# Nanobody design against a DUF1566 domain-containing protein from Polaromonas sp. CF318

Target sequence: MTAPAYNFNGRWGEYDQNVIGAQSRTDGVANTIAMAEAGSEIALKVLHLDFDGLKDLFIPSQTQLQHAYAVAPECFEKTGWYWSSTQGSRYNAFVQHFEYGCSDWLLKASEFRVRAFRAIPL

Starting nanobody, numbered sequentially along the chain: EVQLVESGGGLVQPGGSLRLSCAASGGTISDYIMGWFRQAPGKEREFVAAIKPSVGQPAYADSVKGRFTISADNSKNTAYLQMNSLKPEDTAVYYCAKENDDDTADWGQGTLVTVSS

Every structure and outcome here comes from comparing computer predictions of the interface, and none has been measured.

## Around the target's Y15 and R90

Would I33E+D103R make the binder better? Probably not; it is predicted to be worse than the starting design, which remains the running best. In that design, I33 of CDR1 rests against the target's Y15 and L107, while D103 of CDR3 lies along the target's R90 and hydrogen-bonds with it. The mutant has no reliable modelled pose. Glutamate brings a charge to a greasy patch, and arginine puts a positive charge beside another, so either swap could be responsible.

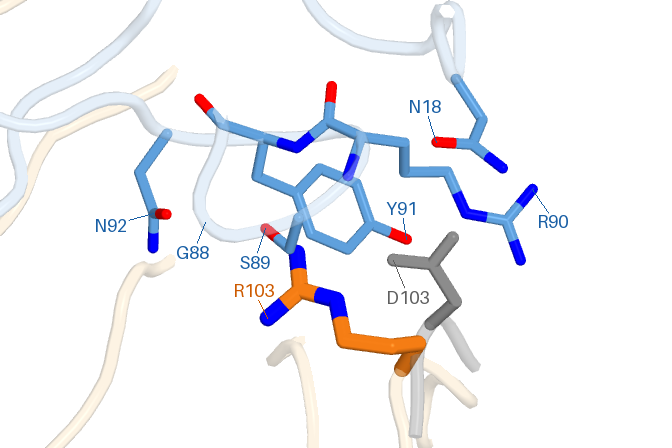
D103R, overlaid on the earlier design's pose near the target's S89, R90 and Y91, with the old side chain gray, the new one orange and target residues blue. The close-ups each come from a single predicted structure, whose polar contacts are dashed; some don't hold up in repeat predictions, and the text doesn't count them.

In terms of predicted binding, is D103N alone an improvement or a regression over the running best? A regression. Asparagine keeps roughly the shape of aspartate but drops its negative charge. The hydrogen bonds and packing that D103 makes with the target's R90 cannot be checked in the mutant, whose placement is uncertain. Charge attraction to R90 may help hold this version of the binder in place.

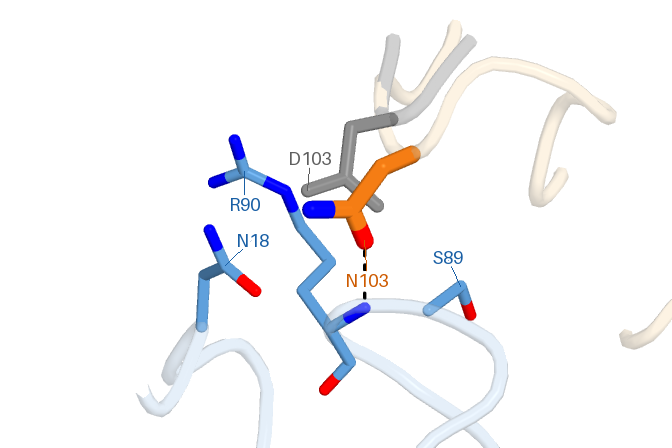
D103N beside the target's N18, S89 and R90.

Does I33Y improve or worsen binding to the target? It worsens it, according to the prediction. Isoleucine fits against the target's Y15 and L107, but with tyrosine there the binder finds no well-defined position. A long, rigid ring with a polar tip may be too much for a space that suits a compact aliphatic side chain.

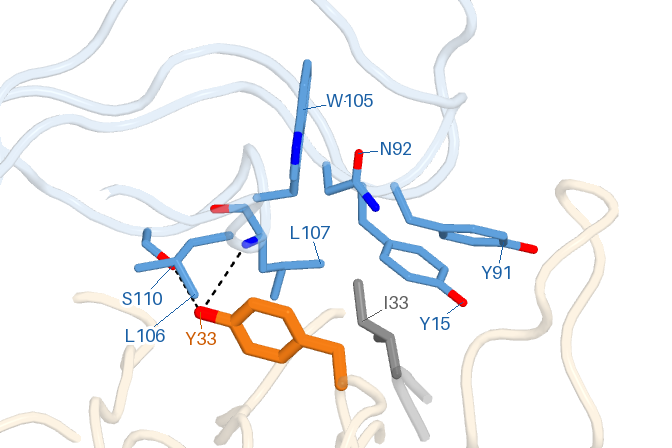
I33Y with the target's Y15, Y91 and L107 among the surrounding residues.

Suppose someone swapped in A50L. Would that be an upgrade for binding? No, a predicted downgrade. The binder's A50, in CDR2, touches the target's Y15 with just a methyl group. Leucine offers more hydrophobic surface, yet the modelled complex becomes unreliable. The likely reading is that Y15 already sits close, leaving little room to fill.

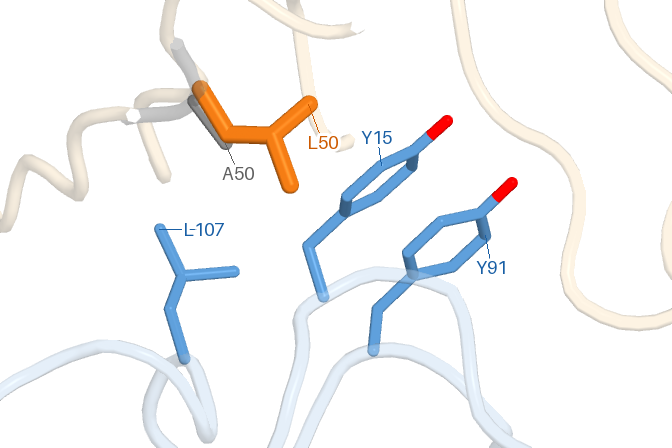
A50L near the target's Y15, Y91 and L107.

Would K52R+D103E make the binder better? Probably not; it looks worse in the prediction. K52 of CDR2 forms a salt bridge with the target's D104 and a hydrogen bond to the backbone of its W105, both on a strand, while the binder's D103 holds the target's R90. Each swap preserves charge but changes reach and shape, and no dependable pose emerges. This mutant cannot tell us which change matters more.

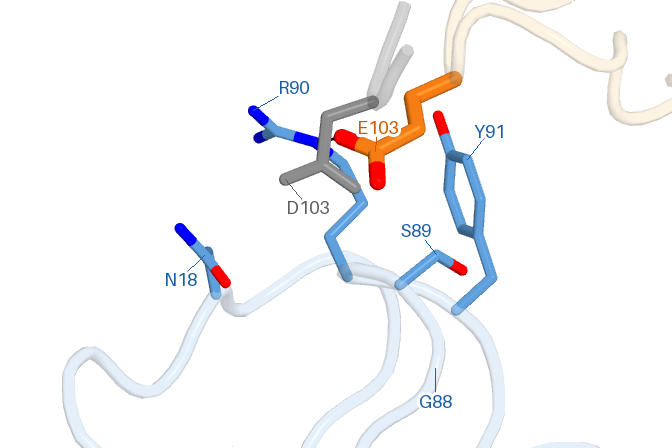
D103E next to the target's S89, R90 and Y91.

For predicted binding, is E99Q an improvement or a regression over the running best? An improvement, and E99Q is carried forward. E99 in CDR3 only leans on the target's Y91. Glutamine keeps that contact, and also packs against the target's Y15 and hydrogen-bonds to it. A polar side chain of this length seems well suited to reaching both tyrosines, though the result does not show that the site needs a neutral residue.

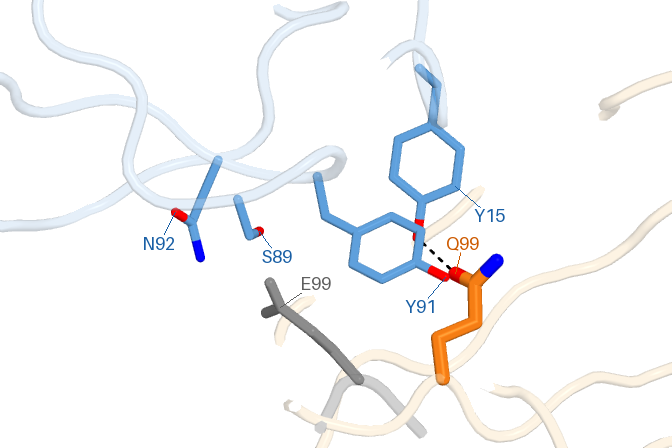
E99Q with the target's Y15, S89, Y91 and N92.

## CDR2 and the stretch from the target's D104 to S110

Does A50Q+Q57L improve or worsen binding? It is predicted to worsen it greatly. In the running best, A50 meets the target's Y15. Q57, also in CDR2, lies against the target's L106 and L107 and hydrogen-bonds to the L107 backbone and to S110. The mutant cannot be placed with any certainty. Leucine has no side-chain group to make those bonds, and glutamine at 50 may crowd Y15, but the two effects cannot be separated.

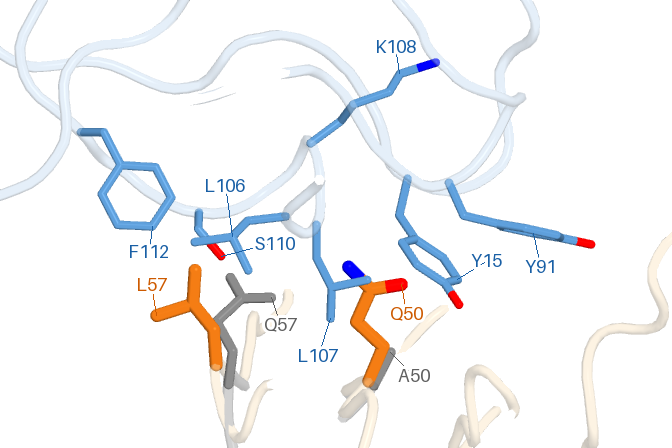
Q57L and A50Q, overlaid on the earlier design's pose near the target's Y15, L106, L107 and S110.

Suppose someone swapped in A59L+N100V. Would that be an upgrade? No, the prediction is a large downgrade. A59 of CDR2 nestles against the target's L107 and A109, whereas N100 of CDR3 only grazes the target's Y91. The model gives no trustworthy arrangement for the mutant. Crowding at 59 is plausible, but valine at 100 could also alter the shape of CDR3.

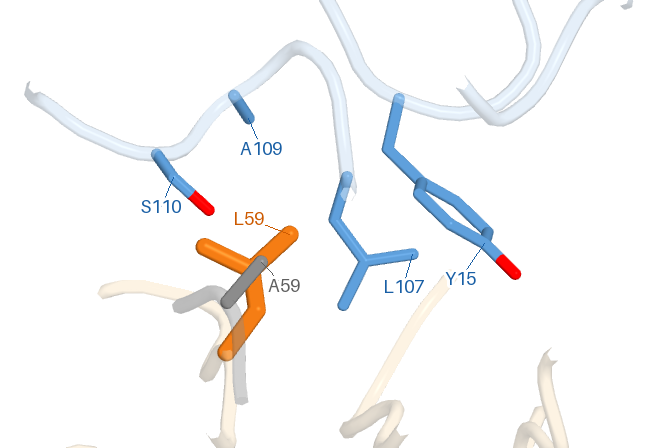
A59L near the target's Y15, L107, A109 and S110.

Would K52R+D103Q make the binder better? Probably not; it is predicted to be far worse. In the running best, K52 pairs with the target's D104 and bonds to its W105 backbone, and the binder's D103 now forms a salt bridge with the target's R90. Glutamine cannot make that bridge, and arginine's broad tip may fit poorly where lysine sits. The pose is again unresolved. Both mutants containing K52R fare badly, which casts suspicion on it without isolating it.

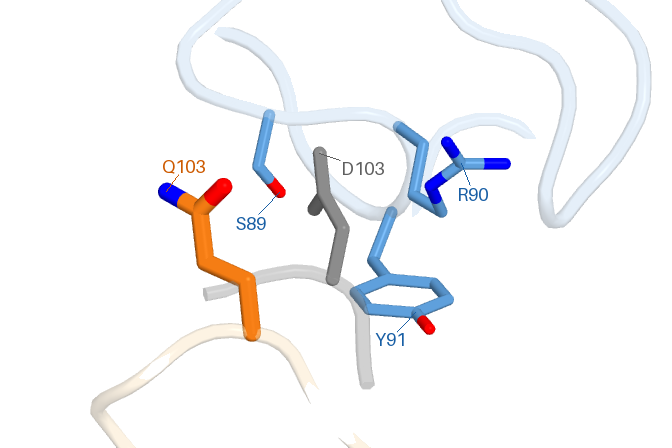
D103Q, overlaid on the earlier design's pose beside the target's S89, R90 and Y91.

In terms of predicted binding, is A50I+V55N an improvement or a regression? A large regression. A50 sits against the target's Y15, while V55, also in CDR2, just brushes the target's D104 and L106. With both swapped, the model settles on no convincing complex. V55N may contribute, but leucine, glutamine and isoleucine at 50 have now all appeared in poorer mutants, consistent with a tight space beside Y15.

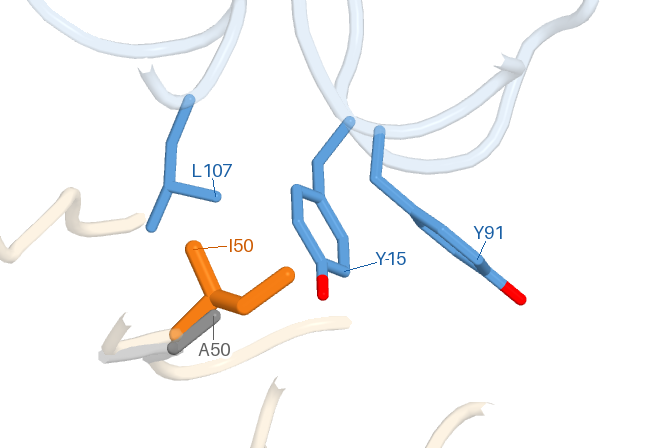
A50I, overlaid on the earlier design's pose near the target's Y15, Y91 and L107.

Does A59F improve or worsen binding to the target? It worsens it sharply in the prediction. Alanine's snug contact with the target's L107 and A109 gives way to a complex with no clear geometry. Because this swap comes alone, the loss belongs to position 59. Together with the earlier leucine mutant, it suggests that bulk here holds CDR2 away from the target.

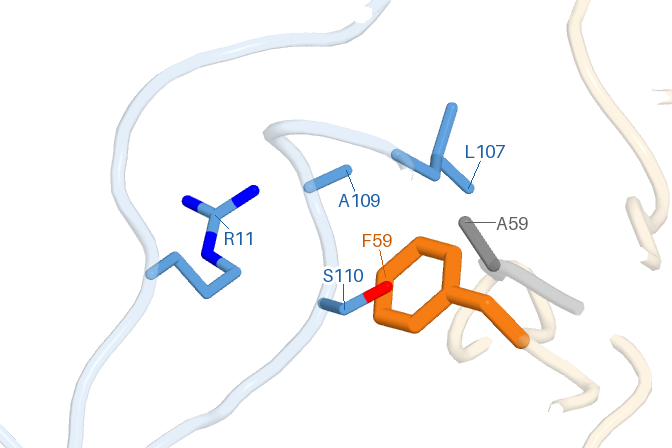
A59F among the target's R11, L107, A109 and S110.

## Near the target's R90 and S110

Suppose someone swapped in D103E alone. Would that be an upgrade for binding? No, the prediction is more of a wash, and D103 stays. Glutamate packs against the target's R90 and forms a salt bridge with it, just as aspartate does. The long, flexible arginine can probably accommodate the extra methylene. This also points toward K52R as the trouble in K52R+D103E, although that mutant lacked E99Q.

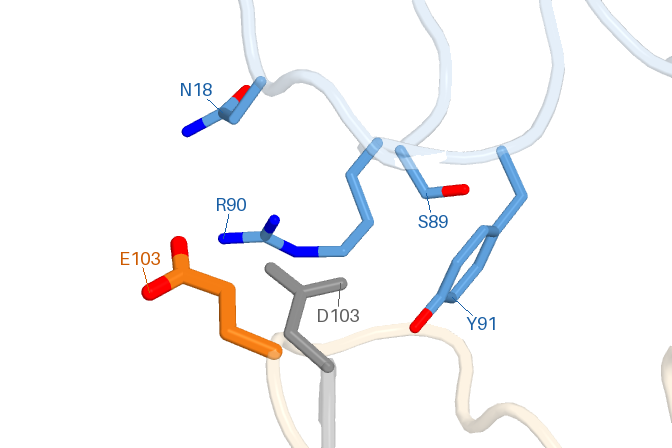
D103E with the target's N18, S89, R90 and Y91.

Would Q57N make the binder better? Probably, yes; it is predicted to be far better and joins E99Q in the running best. Asparagine keeps what glutamine had: packing on the target's L106 and L107, and hydrogen bonds to the L107 backbone and S110. Elsewhere, the binder's Q99 gains a hydrogen bond to the target's Y91, while K52 loses its salt bridge with the target's D104. These changes do not obviously explain so large a gain. Perhaps the shorter amide makes the same bonds with less flexibility, or lets CDR2 sit closer.

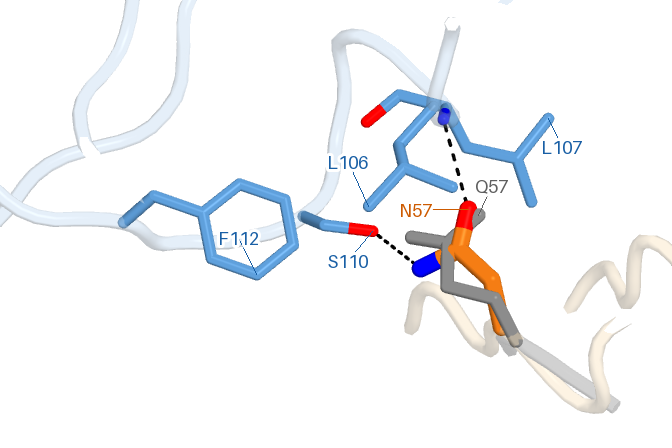
Q57N beside the target's L106, L107, S110 and F112.

Is D103N, on this new running best, an improvement or a regression for binding? A predicted regression. Asparagine still lies against the target's R90, but the salt bridge is gone. The binder's framework residue K65 also comes close to the target's R11, bringing two positive charges together. Losing an attraction and adding a repulsion could account for the drop in this setting.

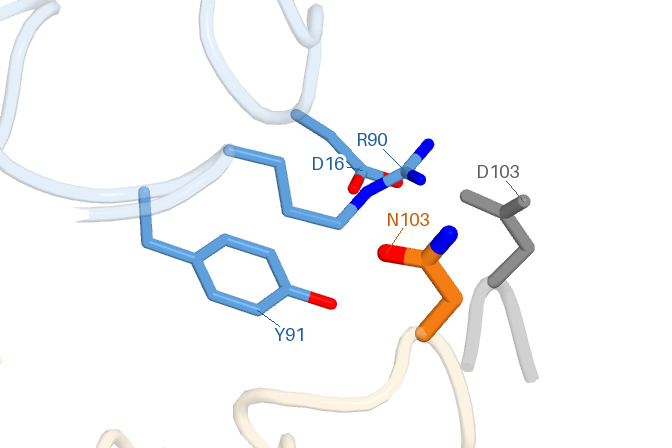
D103N near the target's D16, R90 and Y91.

Does P58I+D103N improve or worsen binding? It improves it in the prediction, and both swaps are carried forward. The backbone of P58, in CDR2, hydrogen-bonds to the target's S110, whereas isoleucine only skims L107 and S110. N103 gives up the salt bridge but packs on the target's S89 and R90 and forms hydrogen bonds with R90 involving the backbone of each partner.

The wider interface shifts too. The binder's F37 gains contact with the target's D16, F47 with A109, and A50 with L107. Meanwhile, the binder's I33 loses its packing on the target's Y91, and Q99 loses its hydrogen bond to that residue. Since D103N alone is worse, adding P58I makes the difference, perhaps because removing a rigid proline lets the binder settle differently. P58I is never tried alone, so whether it needs N103 is unknown.

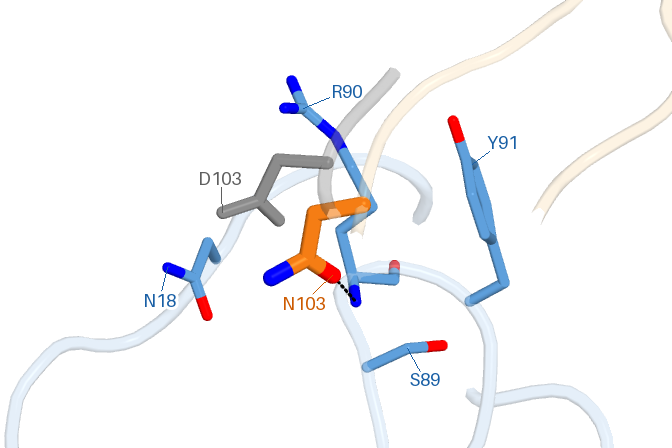
D103N near the target's N18, S89, R90 and Y91, with the old binder overlaid on the new pose.

## CDR3 and the target's Y91

Suppose someone swapped in T104L on the binder. Would that be an upgrade? No, a predicted downgrade. Threonine and leucine at this CDR3 position both make only glancing contact with the target's Y91, and the binder's D101 gains a hydrogen bond to the target's N92. The contacts do not explain the loss. Leucine may add hydrophobic surface with nothing to bury it against, or disturb the loop.

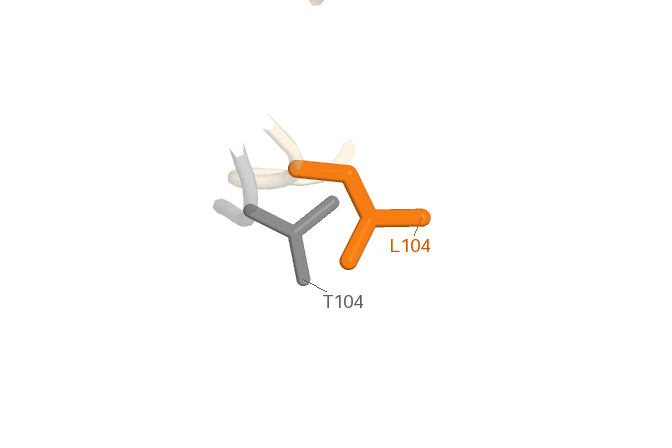
T104L on the binder, with no target residue close enough to be drawn.

Would Q99E make the binder better? Probably not; predicted binding looks about the same, so Q99 stays. Glutamate now does what glutamine does, packing on the target's Y15 and Y91 and hydrogen-bonding to Y15. Either side chain can accept a hydrogen bond from a tyrosine hydroxyl. The earlier gain from E99Q therefore seems to depend on the surrounding design more than on any general dislike of charge here.

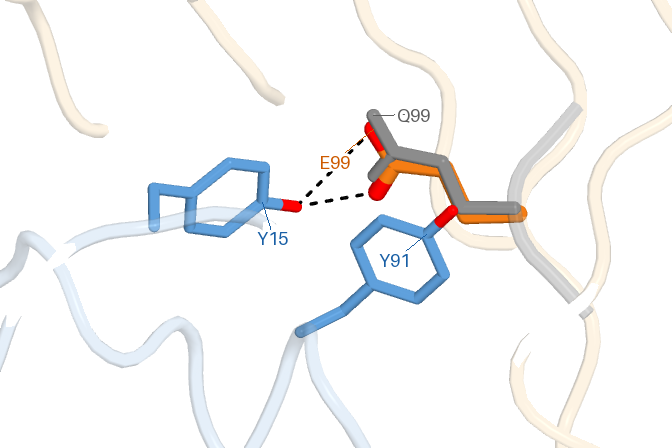
Q99E with the target's Y15 and Y91.

## The whole interface

The best design overall carries Q57N+P58I+E99Q+D103N. It is predicted to bind far better than the starting design, and its interface is modelled with confidence.

Final sequence: EVQLVESGGGLVQPGGSLRLSCAASGGTISDYIMGWFRQAPGKEREFVAAIKPSVGNIAYADSVKGRFTISADNSKNTAYLQMNSLKPEDTAVYYCAKQNDDNTADWGQGTLVTVSS

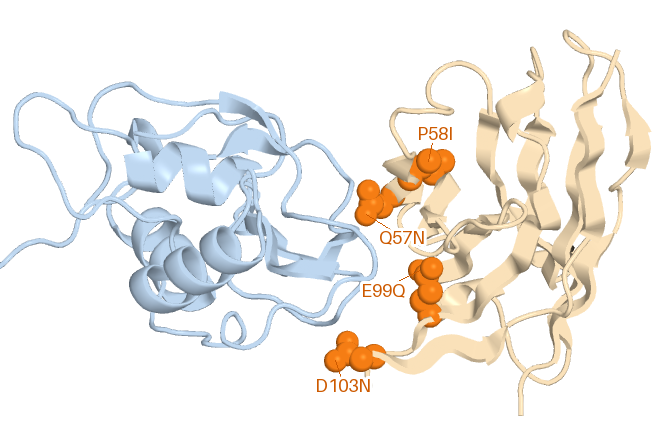
The whole final complex, with the target pale blue, the binder pale orange and the side chains that differ from the start shown as orange spheres.

## What this target wants from a binder

The predictions favor a close hydrophobic fit around the target's Y15, L107 and A109. The binder supplies it with the framework aromatics F37 and F47, a compact I33, and small alanines at 50 and 59.

Along the target's strand and the loop that follows, they favor a short amide at binder position 57, bonding to the L107 backbone and S110. This is the largest predicted gain from a single swap. Lysine is the safer choice at 52, where the final model again shows a salt bridge to the target's D104 alongside the bond to the W105 backbone.

In CDR3, position 99 suits a polar side chain that reaches the target's Y15 and Y91, with glutamine and glutamate on par in the final setting. Position 103, facing the target's R90, accepts either acidic residue where the two are compared directly, while asparagine is favored only in company with I58.

At the edge, the binder's D62 and the backbone of Y60 engage the target's R11. Like charges remain close between binder K65 and target R11, and between binder D62 and target E111, but no mutant tests those positions.

The predictions argue against larger side chains at 50 and 59, tyrosine at 33 and leucine at binder position 104. Glutamate at 33, arginine at 52 or 103, and leucine at 57 also call for caution, though each appears only in a double mutant.